Q: The target is the ATPase domain protein of an NtrC family transcriptional regulator from Enterobacteriaceae: MGIEELLGEQGYAHLSQLLSGYLNDKQIALINKNMVREFSLHNVVNSLTILNASKTMGHIETIIAEWQHTLGFNFNNNLIISLYIHLSCMIERLVMRNEITHYKNLAEFNEQHGDFIAMVNHSFQRLKILYNVALPIAEIGYIHDIFELRIEDFRW

The starting binder is a nanobody, numbered sequentially rather than by an antibody scheme: QVQLQESGGGLVQAGGSLRLSCAASGNWSEFKYMGWYRQAPGKEREFVAGIFGRGPAYYADSVKGRFTISRDNAKNTVYLQMNSLKPEDTAVYYCAVANGFLSIFSSKHRYWGQGTQVTVSS

This is the structural model for those sequences.
Amino acid sequence: MGIEELLGEQGYAHLSQLLSGYLNDKQIALINKNMVREFSLHNVVNSLTILNASKTMGHIETIIAEWQHTLGFNFNNNLIISLYIHLSCMIERLVMRNEITHYKNLAEFNEQHGDFIAMVNHSFQRLKILYNVALPIAEIGYIHDIFELRIEDFRW
Amino acid sequence: QVQLQESGGGLVQAGGSLRLSCAASGNWSEFKYMGWYRQAPGKEREFVAGIFGRGPAYYADSVKGRFTISRDNAKNTVYLQMNSLKPEDTAVYYCAVANGFLSIFSSKHRYWGQGTQVTVSS
């Protein structure tokens, strides 16, 4: 069983099955968190050209923790990996002044998801100051798409 | 079923204040999001302010510093304190609640109130 299989859709459940006889739930959760972070770091290192991947992911880890707290539940591995990779690439686009400004149905998105837009803008305030960048609504739309694509991963 | 009852709207002069409230019935202790939206004549509905279950309050830029949202979780009630009102704040104000994460990302899972009219005269 490779690390990619453990990080997949059922990866935490598989990890728990493998380790429950040896480790408690808190220890298993920590191992899972570290595995997700290391896999994400590998992909971010290969995707960034000017930003330090580890520092950038540190900022994103803080934002993910804030969003989990704000929204009231934990994200699964696939969502966290998607966020690490996407947000790292997005921050580099912003720093390089290559921000995405076009989003299909932008007016509709702005109308229907002002609450999400406000949450994202709040969470990125420190990074916008740190890097002296703006965060266009179109970029927020692509963040929303990641959550919408993963909506079935939240299981109700 | 979830039923929403808005109150507190009315006519007020520019510079005045109003306090809106919205009570959700049905003993819904799991509302993860409560918020206020508004729709002016001839415009699309827009976000005003929202509170997620554990996070800070969030505001549209147009009302930041003038409006304050708060919630009473024991009563499943959300409030909007509106200060320094301007004629451009004139709209029907709707409360919305959501009992799960899905409603932030899909509007079909939100519950909406009937709306309360706020009119700000110059």

Where does it sit?

A: On a mostly helical surface. Its CDR3 covers a hydrophobic patch including target Leu71, Phe73, Phe116, Phe147 and Ile151, while CDR2 lies against target Thr70 and Met119. Binder Tyr33, Tyr37 and Arg110 make polar contacts with target Asp115. Every structure and binding effect described here is computed, not measured.

Q: What does F101V do in CDR3?

A: The modelled interface is about as good as before, so the start remains the running best. Phenylalanine touches target Phe73, Phe147 and Phe154, whereas valine reaches only Phe73. The ring's extra reach apparently adds little.

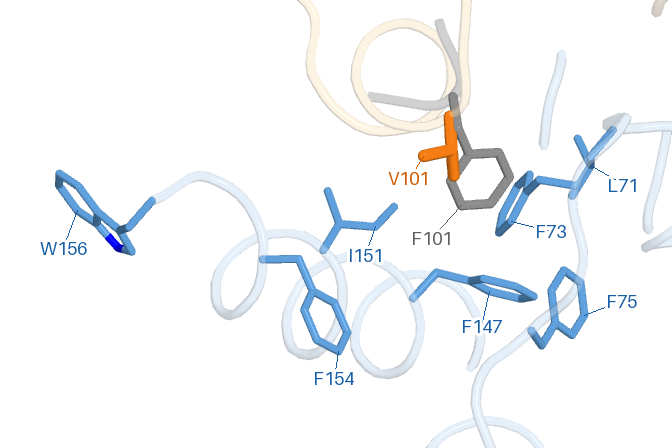
F101V near target Phe73, Phe147 and Phe154, with the old side chain gray, the new one orange and target residues blue. Here and below, any dashes link polar atoms that lie close in one sampled model; the text goes by what most predictions agree on, which may be fewer bonds.

Q: And Y58F, in CDR2?

A: Predicted binding is essentially unchanged, and tyrosine stays. Removing the hydroxyl costs a hydrogen bond to target Thr70, but the ring still rests on Thr70, Ala118, Met119 and His122. Binder Tyr37 also gains hydrogen bonds to the target backbone, which may compensate.

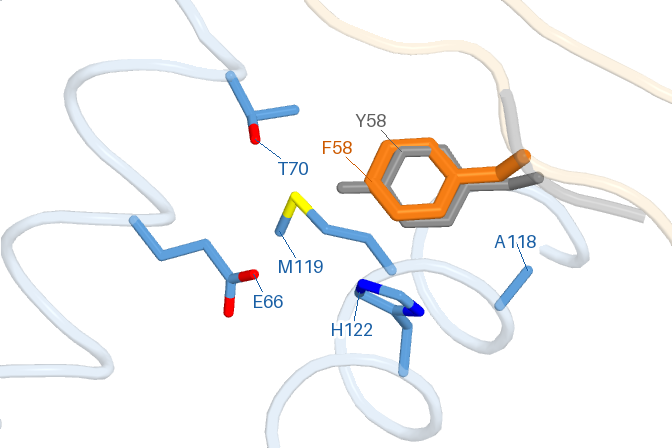
Y58F beside target Thr70, Ala118, Met119 and His122.

Q: What about adding a hydroxyl in CDR3, with F105Y?

A: The modelled interface deteriorates sharply. Phe105 sits against target Phe116, His144 and Phe147, a largely nonpolar setting where a hydroxyl could be costly to bury. That is only an inference, since this variant cannot be placed reliably on the target.

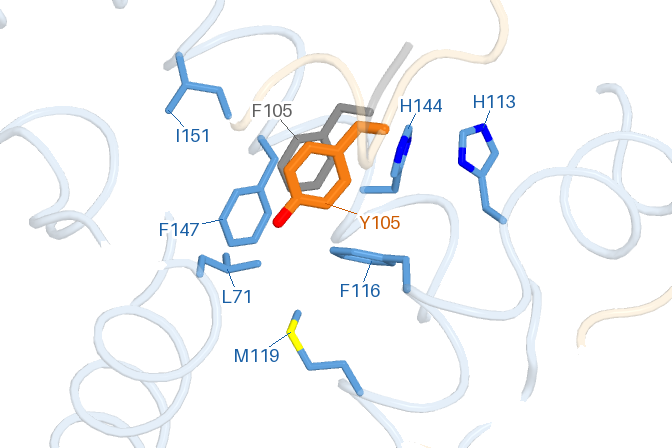
F105Y among target Phe116, His144 and Phe147.

Q: How does L102R fare in the same loop?

A: It is predicted to strengthen binding and becomes the running best. Arginine leans on target Ile151 as leucine does, while binder Tyr37 and Ser107 gain hydrogen bonds to target Gln112. The positive charge may suit nearby target Glu152, though no salt bridge appears.

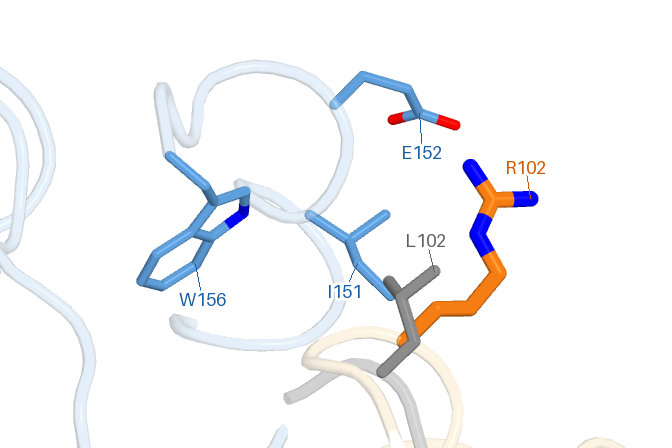
L102R with target Ile151, Glu152 and Trp156.

Q: Suppose K32L in CDR1 is paired with R54D in CDR2?

A: The pair is predicted to weaken binding and is dropped. Lys32 touches target Phe73 and Arg54 touches target His69, but neither replacement holds a contact. Binder Phe52 also loses target Met119. The effects of the two substitutions cannot be separated.

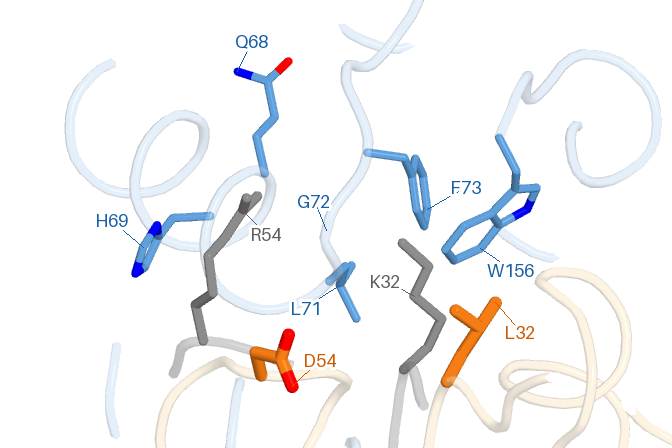
K32L and R54D near target His69 and Phe73.

Q: What happens with G100L, in CDR3?

A: The modelled interface deteriorates. Glycine grazes target Phe73, while leucine finds no lasting partner. Contacts elsewhere with target His69, Gln112 and Met119 are lost, although binder Tyr58 gains a hydrogen bond to target Thr70. The loop may need glycine's small size or flexibility.

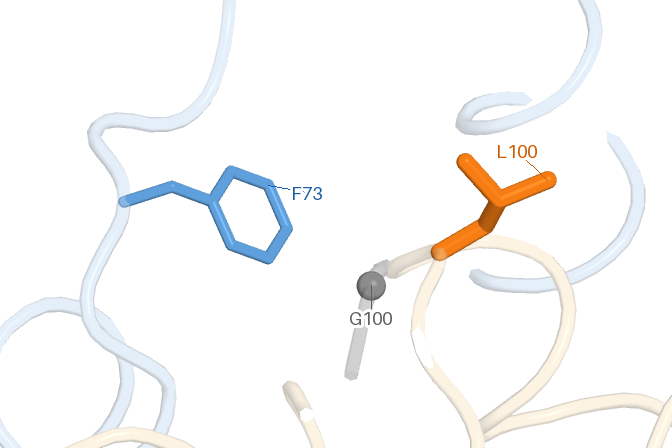
G100L beside target Phe73.

Q: And K32S alone?

A: Predicted binding holds about level, and the running best keeps lysine. Serine gives up the contact with target Phe73, suggesting that it contributes little.

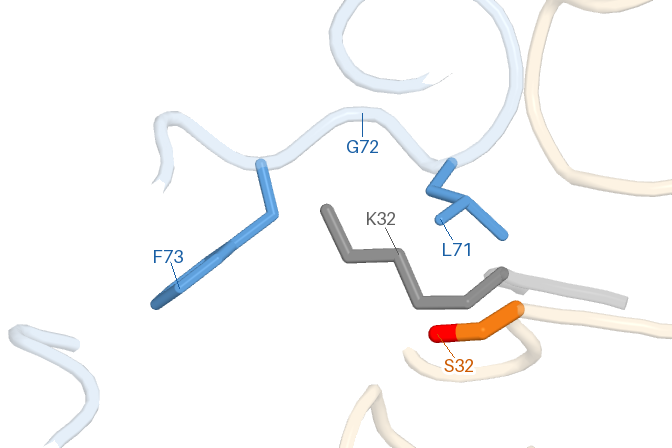
K32S near target Leu71, Gly72 and Phe73.

Q: What does F105Y do with Arg102 present?

A: It is predicted to weaken binding here too. Phenylalanine nestles against target Leu71, Phe116 and Phe147, with a backbone hydrogen bond to His144. Tyrosine instead lies against His144, Phe147 and Ile151, and binder Arg102 loses its contact with target Ile151. The hydroxyl seems to shift the ring out of its hydrophobic seat.

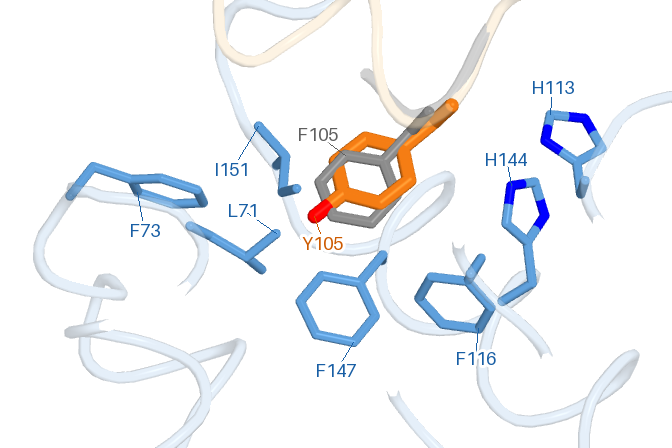
F105Y with target Leu71, Phe116, His144, Phe147 and Ile151.

Q: How about F52L in CDR2 together with F101L?

A: With both, the modelled interface deteriorates. Phe52 presses against target Thr70, Leu71, Asp115 and Met119; leucine loses Leu71 and only brushes the rest. Binder Leu101 keeps target Phe73 and Trp156 and adds Leu71, but loses Phe147, Ile151 and Phe154. Binder Tyr37 also loses hydrogen bonds. Looser packing is a plausible cause, though neither substitution can be blamed alone.

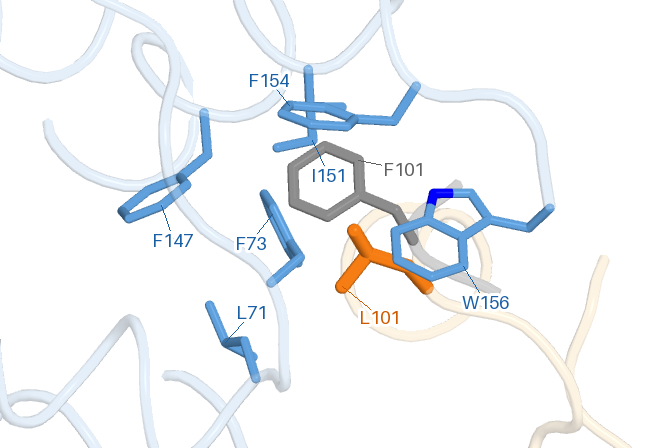
F101L among target Leu71, Phe73, Phe147 and Trp156.

Q: And F101L combined with R102I?

A: This variant is predicted to weaken binding greatly. Leu101 touches only target Leu71 and Trp156, leaving most of the phenylalanine's partners. Ile102 keeps target Ile151 and adds Trp156, but lacks arginine's charge. Binder Tyr37, Phe52 and Arg54 lose contacts too, so the pair may disturb how the whole nanobody sits.

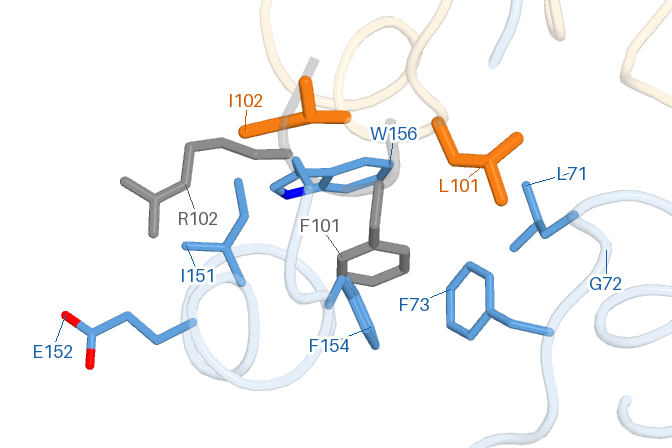
F101L and R102I near target Leu71, Ile151 and Trp156.

Q: What does G55R do in CDR2?

A: The modelled interface deteriorates. Glycine just skims target Thr70, and arginine lies against both His69 and Thr70. However, binder Arg54 loses target His69 and binder Phe52 loses target Met119, so the new contacts seem to come at the expense of existing ones.

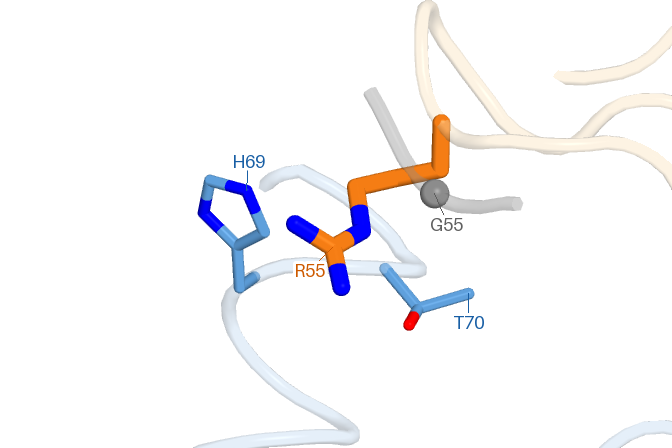
G55R beside target His69 and Thr70.

Q: And the smaller, neutral G55N?

A: It is predicted to weaken binding severely, so glycine stays. Asparagine makes only glancing contact with target His69 and Thr70. Binder Tyr58 gains a hydrogen bond, but the one from binder Tyr37 to target Asp115 disappears, along with contacts by binder Glu44 and Arg54. Both variants suggest that the loop's shape depends on glycine, though the contacts do not explain the size of this loss.

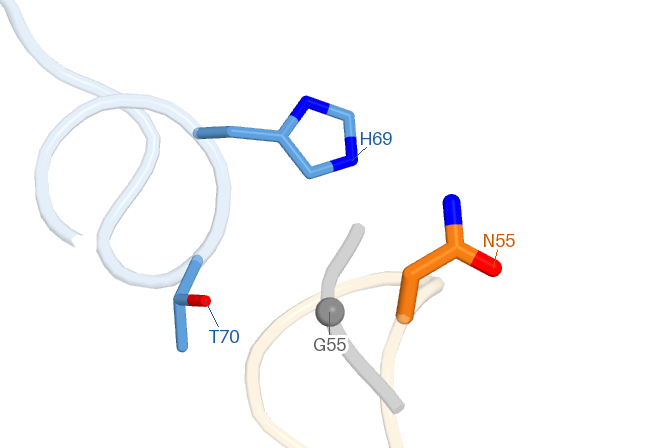
G55N beside target His69 and Thr70.

Q: What does F101V do on the running best, which carries Arg102?

A: Now the modelled interface improves, and valine is carried forward. It retains target Phe73, Ile151 and Trp156 while giving up Phe147 and Phe154, and binder Phe105 gains target Phe73. A compact, branched side chain may let that ring settle better. The same substitution is neutral beside Leu102, so its value depends on its neighbours.

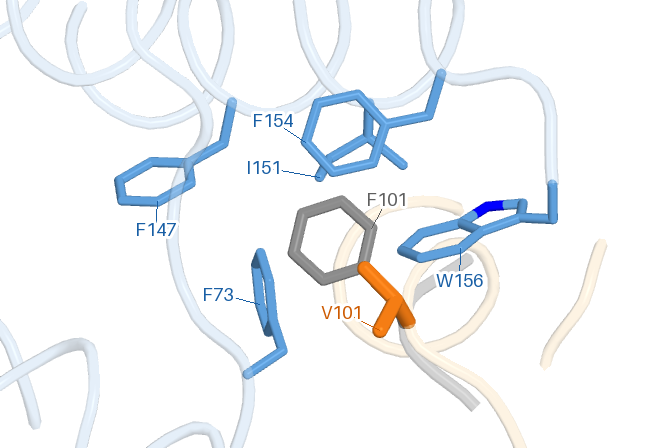
F101V with target Phe73, Ile151 and Trp156.

Q: What follows from F105G?

A: It is predicted to weaken binding, and phenylalanine stays. The ring contacts target Leu71, Phe73, Phe116, Phe147 and Ile151, whereas glycine merely brushes His113, His144, Glu148 and Ile151. Binder Ile104 picks up target Phe116 and a backbone hydrogen bond to His144, apparently too little to replace the ring.

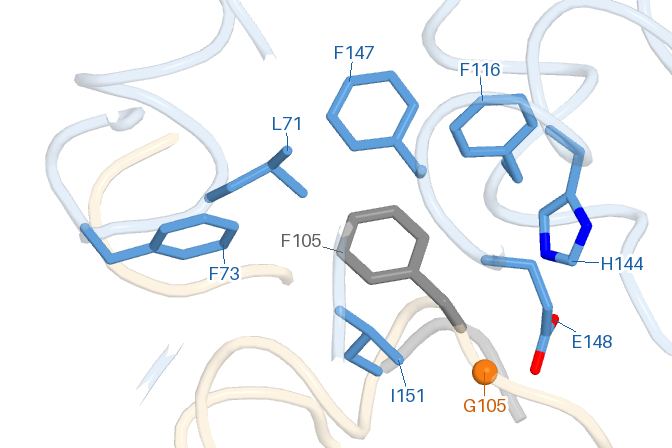
F105G among target Leu71, Phe73, Phe116 and Phe147.

Q: And I104L with H109D, both in CDR3?

A: The modelled interface improves, making this variant the running best. Ile104 lightly touches target Leu71 and His113, and leucine adds an equally light touch on Phe73. Binder residue 109 has no stable target contact in either form. Binder Tyr33 loses its hydrogen bond to target Asp115, and binder Tyr58 loses target Thr70. These contacts do not explain the gain, and neither substitution can take sole credit.

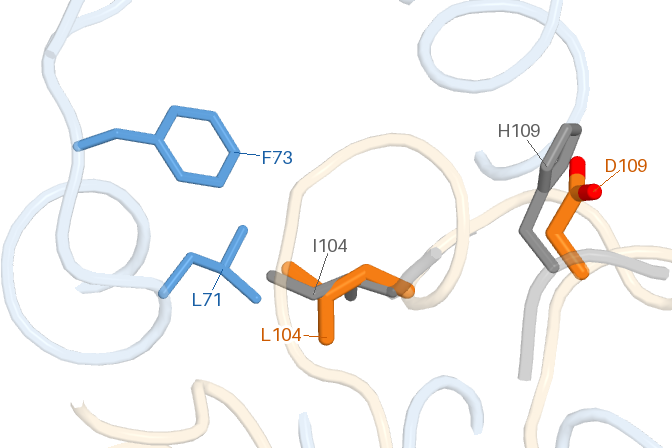
I104L and H109D, with target Leu71 and Phe73.

Q: Which design is best overall?

A: The one carrying F101V, L102R, I104L and H109D, which together are predicted to strengthen binding greatly over the start, with a confidently modelled interface. Its sequence is: QVQLQESGGGLVQAGGSLRLSCAASGNWSEFKYMGWYRQAPGKEREFVAGIFGRGPAYYADSVKGRFTISRDNAKNTVYLQMNSLKPEDTAVYYCAVANGVRSLFSSKDRYWGQGTQVTVSS

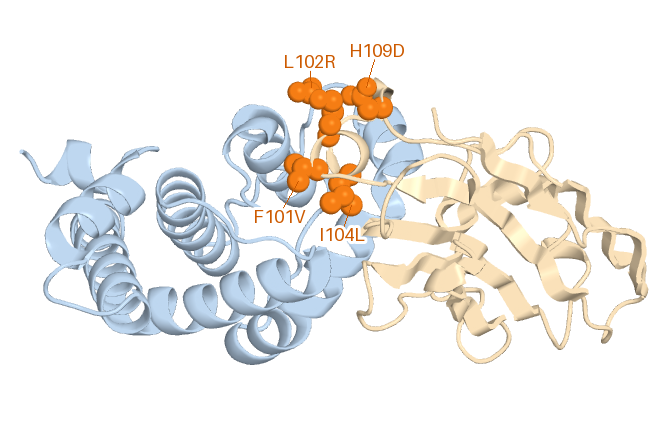
The final complex, with the target pale blue, the binder pale orange and side chains that differ from the start as orange spheres.

Q: So what does this target want from a binder?

A: The predictions favor a hydrophobic CDR3 core, with Phe105 against target Leu71, Phe116 and Phe147, compact Val101 alongside Arg102, and Leu104 with Asp109 as a pair. Binder aromatics Phe47, Phe52 and Tyr58 cover the helix around target Ala118 and Met119, although the Tyr58 hydroxyl looks optional. Binder Tyr37, Ser107 and Arg110 provide polar partners for target Gln112 and Asp115, a role seen in the models but not tested by substitution.

They disfavor adding a hydroxyl at binder position 105 or removing its ring, and replacing Gly55 or Gly100 with the larger residues tried. The pairs K32L with R54D, F52L with F101L, and F101L with R102I are also predicted to weaken binding.